# Substitutions in an antibody Fv against nitrous oxide reductase

The target is nitrous oxide reductase from Mesonia.

Target sequence: MKKLVAIFSFITLVSCSKEKQPIAYGEDSCDFCKMTIVDQIHGAEIVTDKGKVYKFDALECLIDFKHEMSKEKPEQFFTNHYLVPSELISAQTAVYLISENIPSPMGEFITAFPNREQAQKVQQEKGGAIYTWDEILDQQQN

Starting Fv, numbered sequentially along each chain: VH: EVQLQESGPSLVKPSQTLSLTCSVTGDSITSRSWNWIRKFPGNKLEYMGYIRKNGDTYYSPSLKSRISITRDTSKNQHYLQLNSVTSEDTATYYCASGTPGHSLILDYWGQGTTLTVSS VL: DIVMTQSHKFMSTSVGHRVSITCKASQDIRNFLAWYQQKPGQSPKLLIYWAAFRYTGVPDRFTGSGSGTDFTLTISNVQSEDLADYFCQQYYSPSATFGGGTKLEIK

Backbone model:
Amino acid sequence: MKKLVAIFSFITLVSCSKEKQPIAYGEDSCDFCKMTIVDQIHGAEIVTDKGKVYKFDALECLIDFKHEMSKEKPEQFFTNHYLVPSELISAQTAVYLISENIPSPMGEFITAFPNREQAQKVQQEKGGAIYTWDEILDQQQN
Amino acid sequence: EVQLQESGPSLVKPSQTLSLTCSVTGDSITSRSWNWIRKFPGNKLEYMGYIRKNGDTYYSPSLKSRISITRDTSKNQHYLQLNSVTSEDTATYYCASGTPGHSLILDYWGQGTTLTVSS
Amino acid sequence: DIVMTQSHKFMSTSVGHRVSITCKASQDIRNFLAWYQQKPGQSPKLLIYWAAFRYTGVPDRFTGSGSGTDFTLTISNVQSEDLADYFCQQYYSPSATFGGGTKLEIK
């Protein structure tokens, strides 16, 4: 009695996942400056059109890295934010407070918030000015 | 590898303006923030200020009325100007680079140049 | 300004021993602290950033610890080449400030 053995082919679905990845603070290195990412409210991330993830210790490093990208196309931009340490939100829809009373890794004092209302609450205490993503890009041009 | 070299006078008279040059090799001056620090007799370090990649400056409050930091991207140099010097400005002056992502973390330093303010 | 205090201007030790250099901030600076080493006749060199992370090329006998206001640089298995001035720096505020330095002498 010869049974045909059904071989379960392991189907590795190499998915080009375009999802953000968690930053391992204290372990992951910034893909621009190569230093350890430690600040849980100022980190940042790019996901490319091919699903490659790049991690940064500051939004400013993300912006500089984006300008140097020629082979890969950035598709999604994420930032840590003030309210929930280690949480990544869309950098493009976030609202930014520049306040000298909120220290940041680059010394540019740029801090992200999920929306304008929450940024305004912190602005009342810390001072500073509120900007959109596009306004931040304009200020960081070289 | 980034290398920095300070140059300028070793002696300046009171009330004059100190002018120092930092020459940078191994990277473009527009790729980093550039800092000035001085070390007094007695080994105390004082942070003076920086110029950012975009050309904006920051100056320590104690020096803000007397200090200017500028750069010339075509020469790959940045400059310190300190007005109205006194004997209290006698120090060794260093230029230093900030890391690409951390303006105030100082990874490369010049060798330093000693300035004496004396009549 | 944030004042950084290194309470010991001088410390002495022997090769193979362990030494700890302290730095205290006048206010909470979280982990915005760096340590520098300056050997005689040389420029300062970055040792530690974010209070606890070694810069590239720094031997693992150098460890940083602390947060908030109290910070320590520990040198285990001290070597003769560790003779230097050590100073802390806060970068919590845009007006970065340095500690007064600690000179480590090797007997």
């Amino acid at each position: 009695m010869k049974k045909l053995v059904a071989i379960f082919s392991f189907i590795t679905l190499v998915s080009c996942s375009k999802e953000k990845q968690p930053i391992a603070y204290g372990e992951d290195s910034c893909d621009f400056c190569k230093m350890t990412i430690v600040d849980q409210i100022h980190g940042a991330e790019i996901v490319t059109d091919k699903g490659k993830v790049y991690k940064f210790d500051a939004l400013e490093c993300l912006i500089d890295f984006k300008h140097e990208m020629s082979k890969e196309k950035p598709e999604q931009f994420f930032t840590n934010h003030y309210l929930v340490p280690s949480e990544l939100i869309s950098a493009q829809t976030a609202v930014y407070l520049i306040s000298e009373n909120i220290p940041s890794p680059m010394g540019e004092f740029i801090t992200a918030f999920p929306n304008r209302e929450q940024a305004q609450k912190v602005q009342q205490e810390k001072g500073g000015a509120i900007y959109t993503w596009d306004e931040i890009l304009d200020q960081q041009q070289n | 590898e980034v290398q920095l070299q300070e140059s300028g006078p070793s002696l300046v008279k009171p009330s004059q303006t100190l002018s120092l040059t930092c020459s940078v090799t191994g990277d473009s001056i527009t790729s980093r923030s550039w800092n000035w620090i001085r070390k007094f007799p007695g080994n105390k370090l004082e942070y003076m200020g920086y110029i950012r990649k975009n050309g904006d400056t920051y100056y320590s409050p104690s020096l803000k009325s007397r200090i200017s930091i500028t750069r010339d991207t075509s020469k790959n140099q940045h400059y310190l100007q300190l007005n109205s010097v006194t004997s209290e400005d006698t120090a060794t002056y260093y230029c230093a680079s900030g890391t690409p992502g951390h303006s105030l973390i100082l990874d490369y330093w010049g060798q330093g140049t000693t300035l004496t303010v004396s009549s | 300004d944030i004042v950084m205090t290194q309470s010991h201007k001088f410390m002495s030790t022997s090769v193979g021993h362990r030494v700890s250099i302290t730095c205290k901030a006048s206010q909470d600076i979280r982990n915005f602290l760096a340590w520098y080493q300056q050997k005689p006749g040389q420029s300062p060199k970055l040792l530690i950033y974010w209070a606890a992370f070694r810069y590239t090329g720094v031997p693992d006998r150098f460890t940083g610890s602390g947060s908030g206001t109290d910070f320590t640089l520990t040198i285990s298995n001290v070597q003769s080449e560790d003779l230097a001035d050590y100073f802390c720096q806060q970068y919590y505020s845009p007006s970065a400030t340095f500690g007064g330095g600690t000179k480590l002498e090797i007997k």

All structures and binding outcomes described here come from computation, and none has been measured.

## 1. VH K53Y

Q: How is predicted binding affected by VH K53Y, in CDR-H2?

A: Negatively, and by a wide margin. VH K53 forms a salt bridge with target D64, whereas the variant cannot be placed reliably on the target. Tyrosine has no positive charge to offer the aspartate, which may explain the loss. The starting design remains the parent sequence.

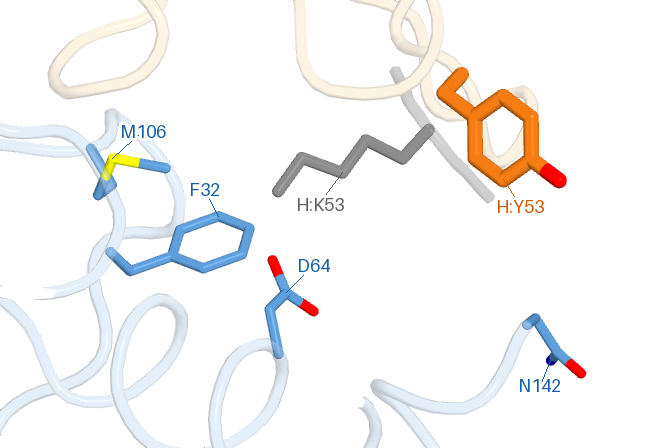
VH K53Y near target F32, D64, M106 and N142, with the old side chain gray, the new one orange and target residues blue. These views use one predicted model apiece and draw its polar contacts as dashes; the description keeps to bonds found in a majority of the models.

## 2. VL Y49F and VL Y92E

Q: Does framework substitution VL Y49F, together with VL Y92E in CDR-L3, raise, lower or preserve predicted binding?

A: It lowers it sharply. VL Y49 lies against target M35 and hydrogen-bonds to the backbone and side chain of target T36, while VL Y92 rests on target P103. The variant has no dependable pose. Phenylalanine lacks the hydrogen-bonding hydroxyl, and glutamate replaces a ring with a charge, so either could be responsible. Neither is kept.

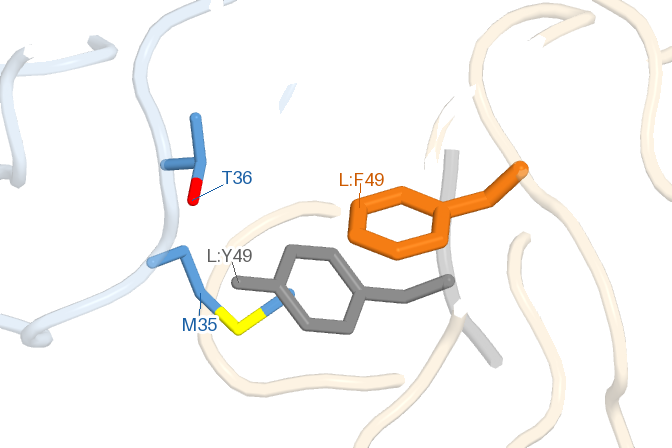
VL Y49F with target M35 and T36.

## 3. VH Y50Q and VL Y49V

Q: What happens to binding if we go with VH Y50Q, in CDR-H2, and VL Y49V?

A: It is predicted to get much weaker. VH Y50 only grazes target G107, whereas VL Y49 engages target M35 and T36. Short, nonpolar valine is therefore the likelier culprit, but the variant's placement is uncertain and the substitutions come together. The parent sequence stands.

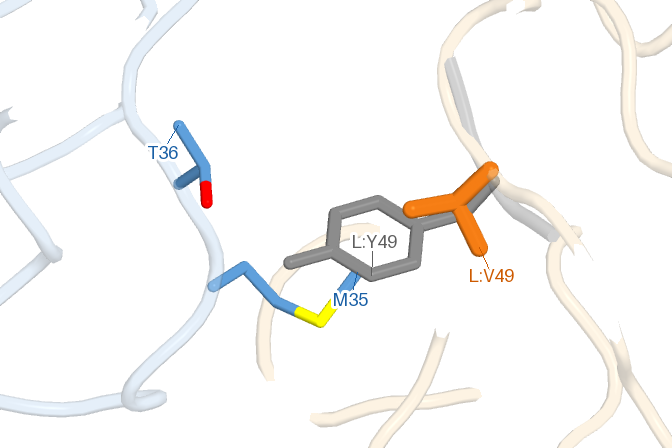
VL Y49V with target M35 and T36.

## 4. VH H102F

Q: How is modelled binding affected by VH H102F, in CDR-H3?

A: Negatively. The histidine sits against target P105, and no trustworthy arrangement emerges with phenylalanine. This position may prefer a side chain with polar nitrogen to a purely hydrophobic ring. The substitution is dropped.

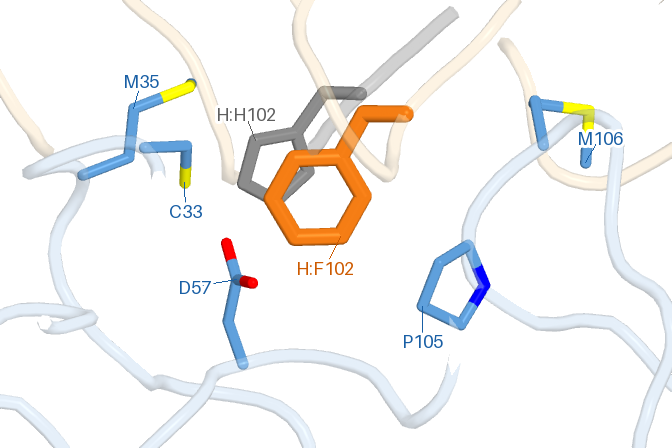
VH H102F among target C33, M35, D57, P105 and M106.

## 5. VH Y58R and VH H102K

Q: Indicate whether VH Y58R, in CDR-H2, with VH H102K raises, lowers or preserves predicted binding.

A: The pair raises it. VH Y58 has no stable contact, but arginine reaches target E100 and F109 and forms a salt bridge with the glutamate. VH K102 trades histidine's packing against target P105 for a light touch on M106.

Backbone hydrogen bonding to the target also appears, from VH Y50 to target G107, VH N54 to target Q139, and the VH S103 backbone to target M106. The new charge pair plausibly helps, although neither substitution is tested alone. Both enter the parent sequence.

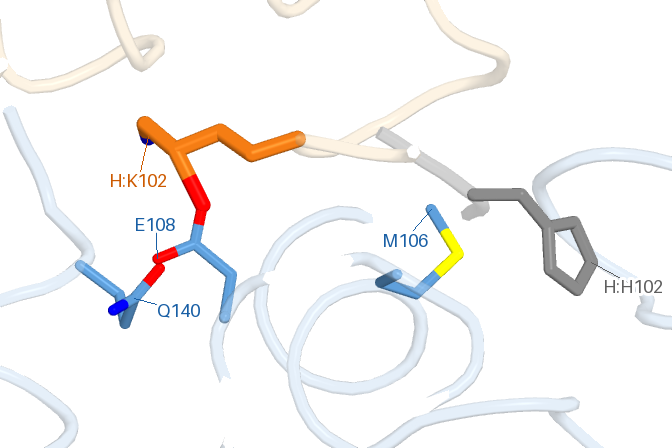
VH H102K with target M106, E108 and Q140, the old binder laid onto the new pose.

## 6. VH S103A and VL F53I

Q: What happens to binding with VH S103A in CDR-H3 and VL F53I in CDR-L2?

A: It is expected to weaken greatly. VH S103 bonds backbone to backbone with target M106, which alanine could in principle also do. VL F53 spreads over target G26, T36 and V38, a surface that isoleucine may cover poorly. With no reliable pose for this paired variant, that remains an inference. Both substitutions are discarded.

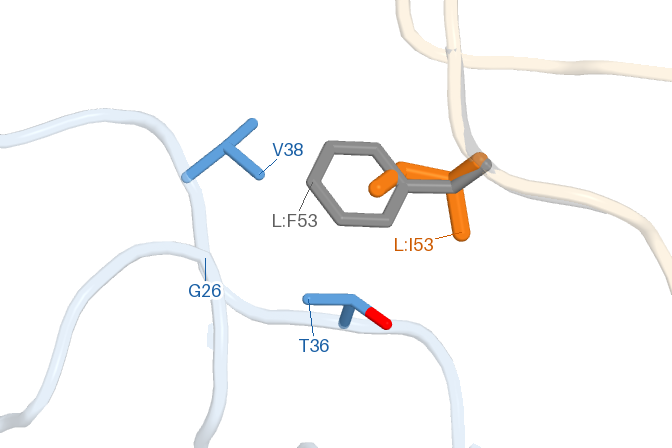
VL F53I with target G26, T36 and V38.

## 7. VH P100M

Q: How is computed binding affected by VH P100M, in CDR-H3?

A: Positively. Like proline, methionine lies against target F32 and C33, so the visible differences are elsewhere. VH K102 gains packing against target E60 and a salt bridge with target D64. Meanwhile, VH Y50 and N54 lose their hydrogen bonds to the target backbone, and VH R52 stops packing against target E108.

Flexible methionine may preserve the hydrophobic contact while letting the loop bring its lysine to the acidic helix. It joins the parent sequence.

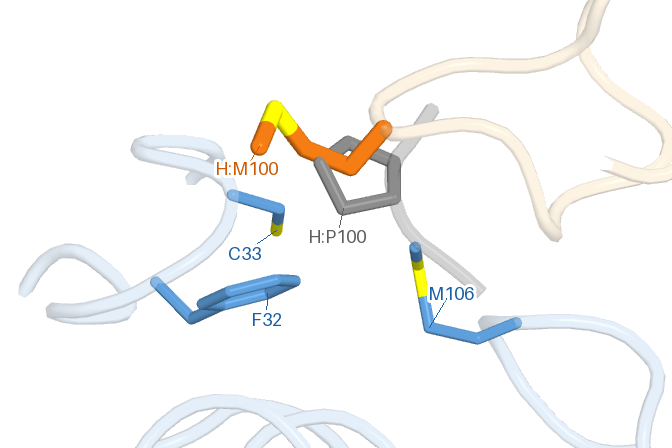
VH P100M with target F32, C33 and M106.

## 8. VL Y49D and VL P94I

Q: Does VL Y49D, combined with VL P94I in CDR-L3, raise, lower or preserve modelled binding?

A: It lowers it severely. In the parent sequence, VL Y49 holds target M35 and T36, and VL P94 meets target E100 and F109. The variant finds no convincing placement. Aspartate may be too short and charged to stand in for tyrosine, and removing proline may loosen CDR-L3. Neither is carried forward.

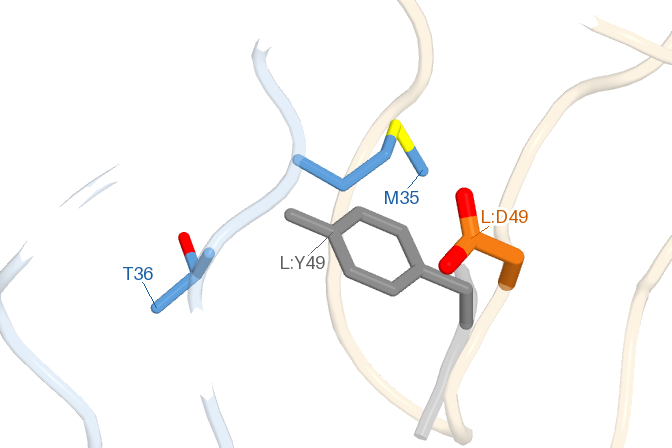
VL Y49D beside target M35 and T36.

## 9. VH R58Y and VH K102Y

Q: What happens to binding if we choose VH R58Y and VH K102Y?

A: Predicted binding gets far weaker. VH R58 forms a salt bridge with target E100, and VH K102 forms another with target D64 while lying against E60. The variant's contacts are unresolved, but neutral tyrosines cannot maintain these charge pairs, which probably accounts for the decline. The parent sequence keeps its basic residues.

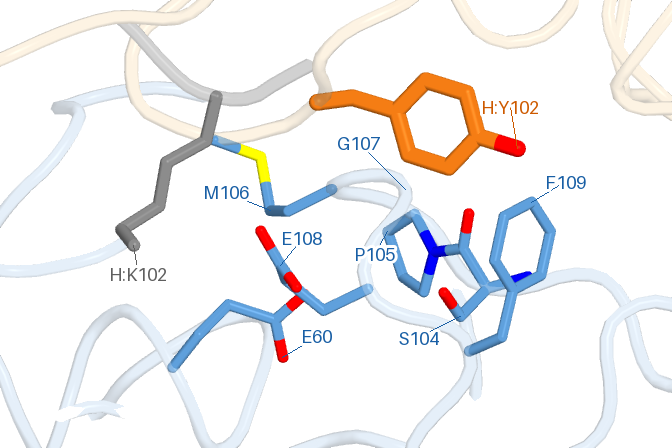
VH K102Y with target E60 and S104 through F109, the variant laid onto the earlier design's pose.

## 10. VL Y49D

Q: How is predicted binding affected by VL Y49D alone?

A: Very negatively. No credible pose emerges even with VL P94 intact, so this substitution is sufficient for a large loss. Aspartate presumably offers too little nonpolar surface for target M35 and too little reach to reproduce tyrosine's hydrogen bonds with target T36. VL Y49 stays.

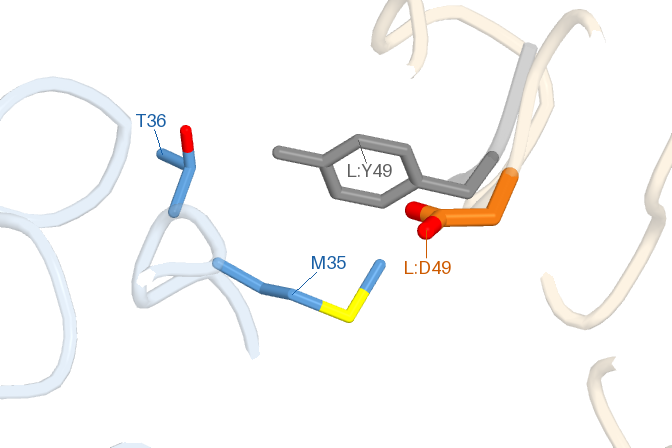
VL Y49D with target M35 and T36.

## 11. VL F32Q and VL F53N

Q: Indicate whether VL F32Q, in CDR-L1, with VL F53N raises, lowers or preserves computed binding.

A: The pair lowers it steeply. VL F32 covers target P103 and S104, and VL F53 covers target G26, T36 and V38. Polar amides are probably poor replacements for these broad rings, though the variant's geometry is uncertain and their separate effects are unknown. The parent sequence is unchanged.

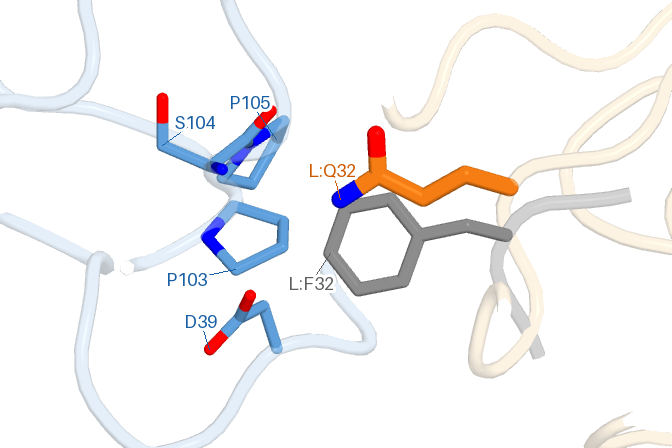
VL F32Q with target D39, P103, S104 and P105.

## 12. VH R58Y and VL Y49I

Q: What happens to binding if we go with VH R58Y and VL Y49I?

A: It is modelled as much weaker. Tyrosine cannot keep VH R58's salt bridge to target E100, and isoleucine, though hydrophobic, cannot supply VL Y49's hydrogen bonds to target T36. Either loss could matter, and there is no dependable structure to distinguish them. Neither substitution is retained.

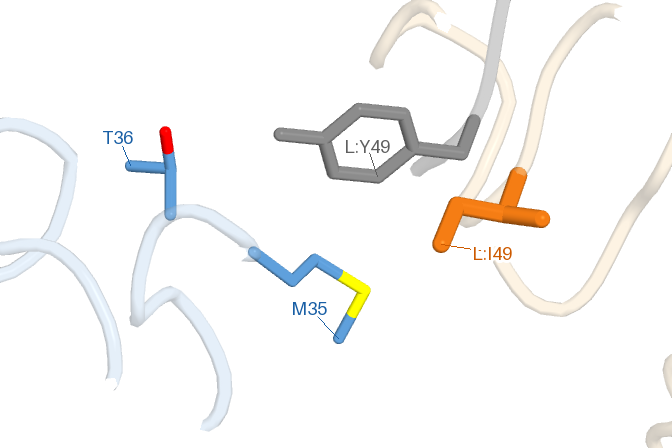
VL Y49I with target M35 and T36.

## 13. VH T99P and VH I105L

Q: How is predicted binding affected by VH T99P and VH I105L, both in CDR-H3?

A: Positively, and by a wide margin. Proline rests on target M35 as threonine does, while leucine keeps isoleucine's faint contact with that residue and also brushes target P105. New packing appears between VH K102 and target M106, VL Y55 and target M35, and VL Y91 and target P105. VH S103 loses its packing against target M106.

The substituted residues' own contacts hardly explain so large a gain. The pair may instead shape the loop so that its neighbours fit more closely. Both enter the parent sequence.

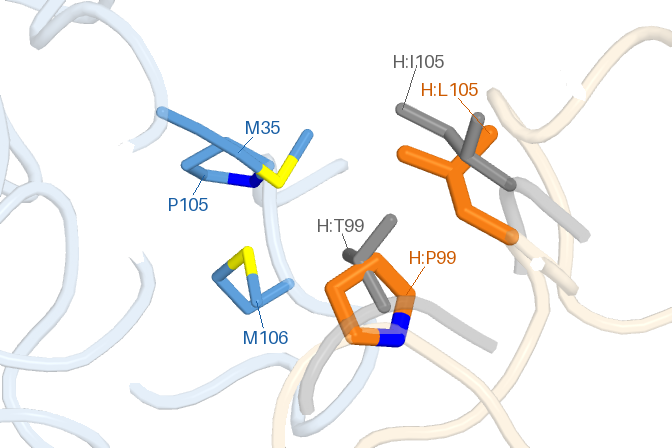
VH T99P and VH I105L with target M35, P105 and M106.

## 14. VH R52H and VL Y91E

Q: Does VH R52H in CDR-H2, with VL Y91E in CDR-L3, raise, lower or preserve predicted binding?

A: It lowers it. VH R52's salt bridge with target E108 becomes a hydrogen bond from histidine. VL Y91 lies against target P105, but glutamate there makes no lasting contact. VH L104 also loses its packing against target G107 and F109, as does VL W50 against target D39.

VH K102 gains packing against target C61 and D64, and VH S103 gains a backbone hydrogen bond to target M106, but these apparently do not compensate. The pair is not kept.

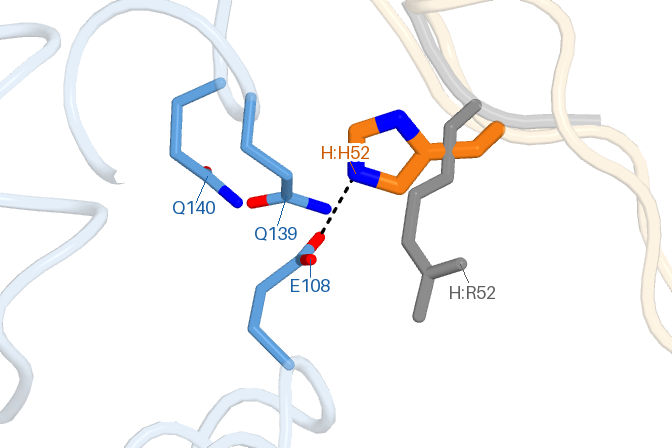
VH R52H with target E108, Q139 and Q140.

## What the target wants from a binder

The best design overall is variant 13, which is predicted to bind far better than the start. It carries VH Y58R, T99P, P100M, H102K and I105L, with VL unchanged.

Final sequence: VH: EVQLQESGPSLVKPSQTLSLTCSVTGDSITSRSWNWIRKFPGNKLEYMGYIRKNGDTRYSPSLKSRISITRDTSKNQHYLQLNSVTSEDTATYYCASGPMGKSLLLDYWGQGTTLTVSS VL: DIVMTQSHKFMSTSVGHRVSITCKASQDIRNFLAWYQQKPGQSPKLLIYWAAFRYTGVPDRFTGSGSGTDFTLTISNVQSEDLADYFCQQYYSPSATFGGGTKLEIK

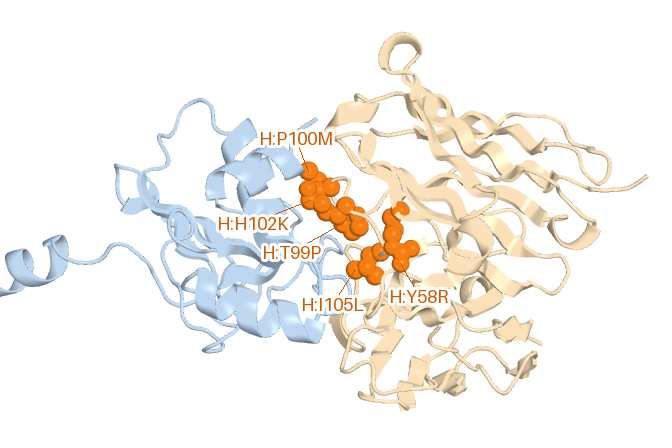
The final complex, with the target pale blue, the binder pale orange and side chains that differ from the start as orange spheres.

The predictions favor basic side chains facing the target's acids: VH R52 at target E108, VH R58 at target E100, and VH K53 and K102 at target D64. In CDR-H3 they also favor nonpolar packing, with VH M100 on target F32 and C33, VH L104 on target G107 and F109, and the VH P99 and L105 pair near target M35.

From VL, they favor aromatic rings along the target's loops. VL Y49 combines packing against target M35 with hydrogen bonds to T36, and every variant replacing it fares much worse. VL F53 covers target G26, T36 and V38, while VL F32, Y91 and Y92 line target P103 to P105.

The predictions argue against neutralizing the basic VH positions or exchanging the VL rings for smaller or acidic side chains. Single substitutions specifically warn against tyrosine at VH 53, phenylalanine at VH 102 and aspartate at VL 49. The other cautions rest on paired substitutions and are less certain for any one position.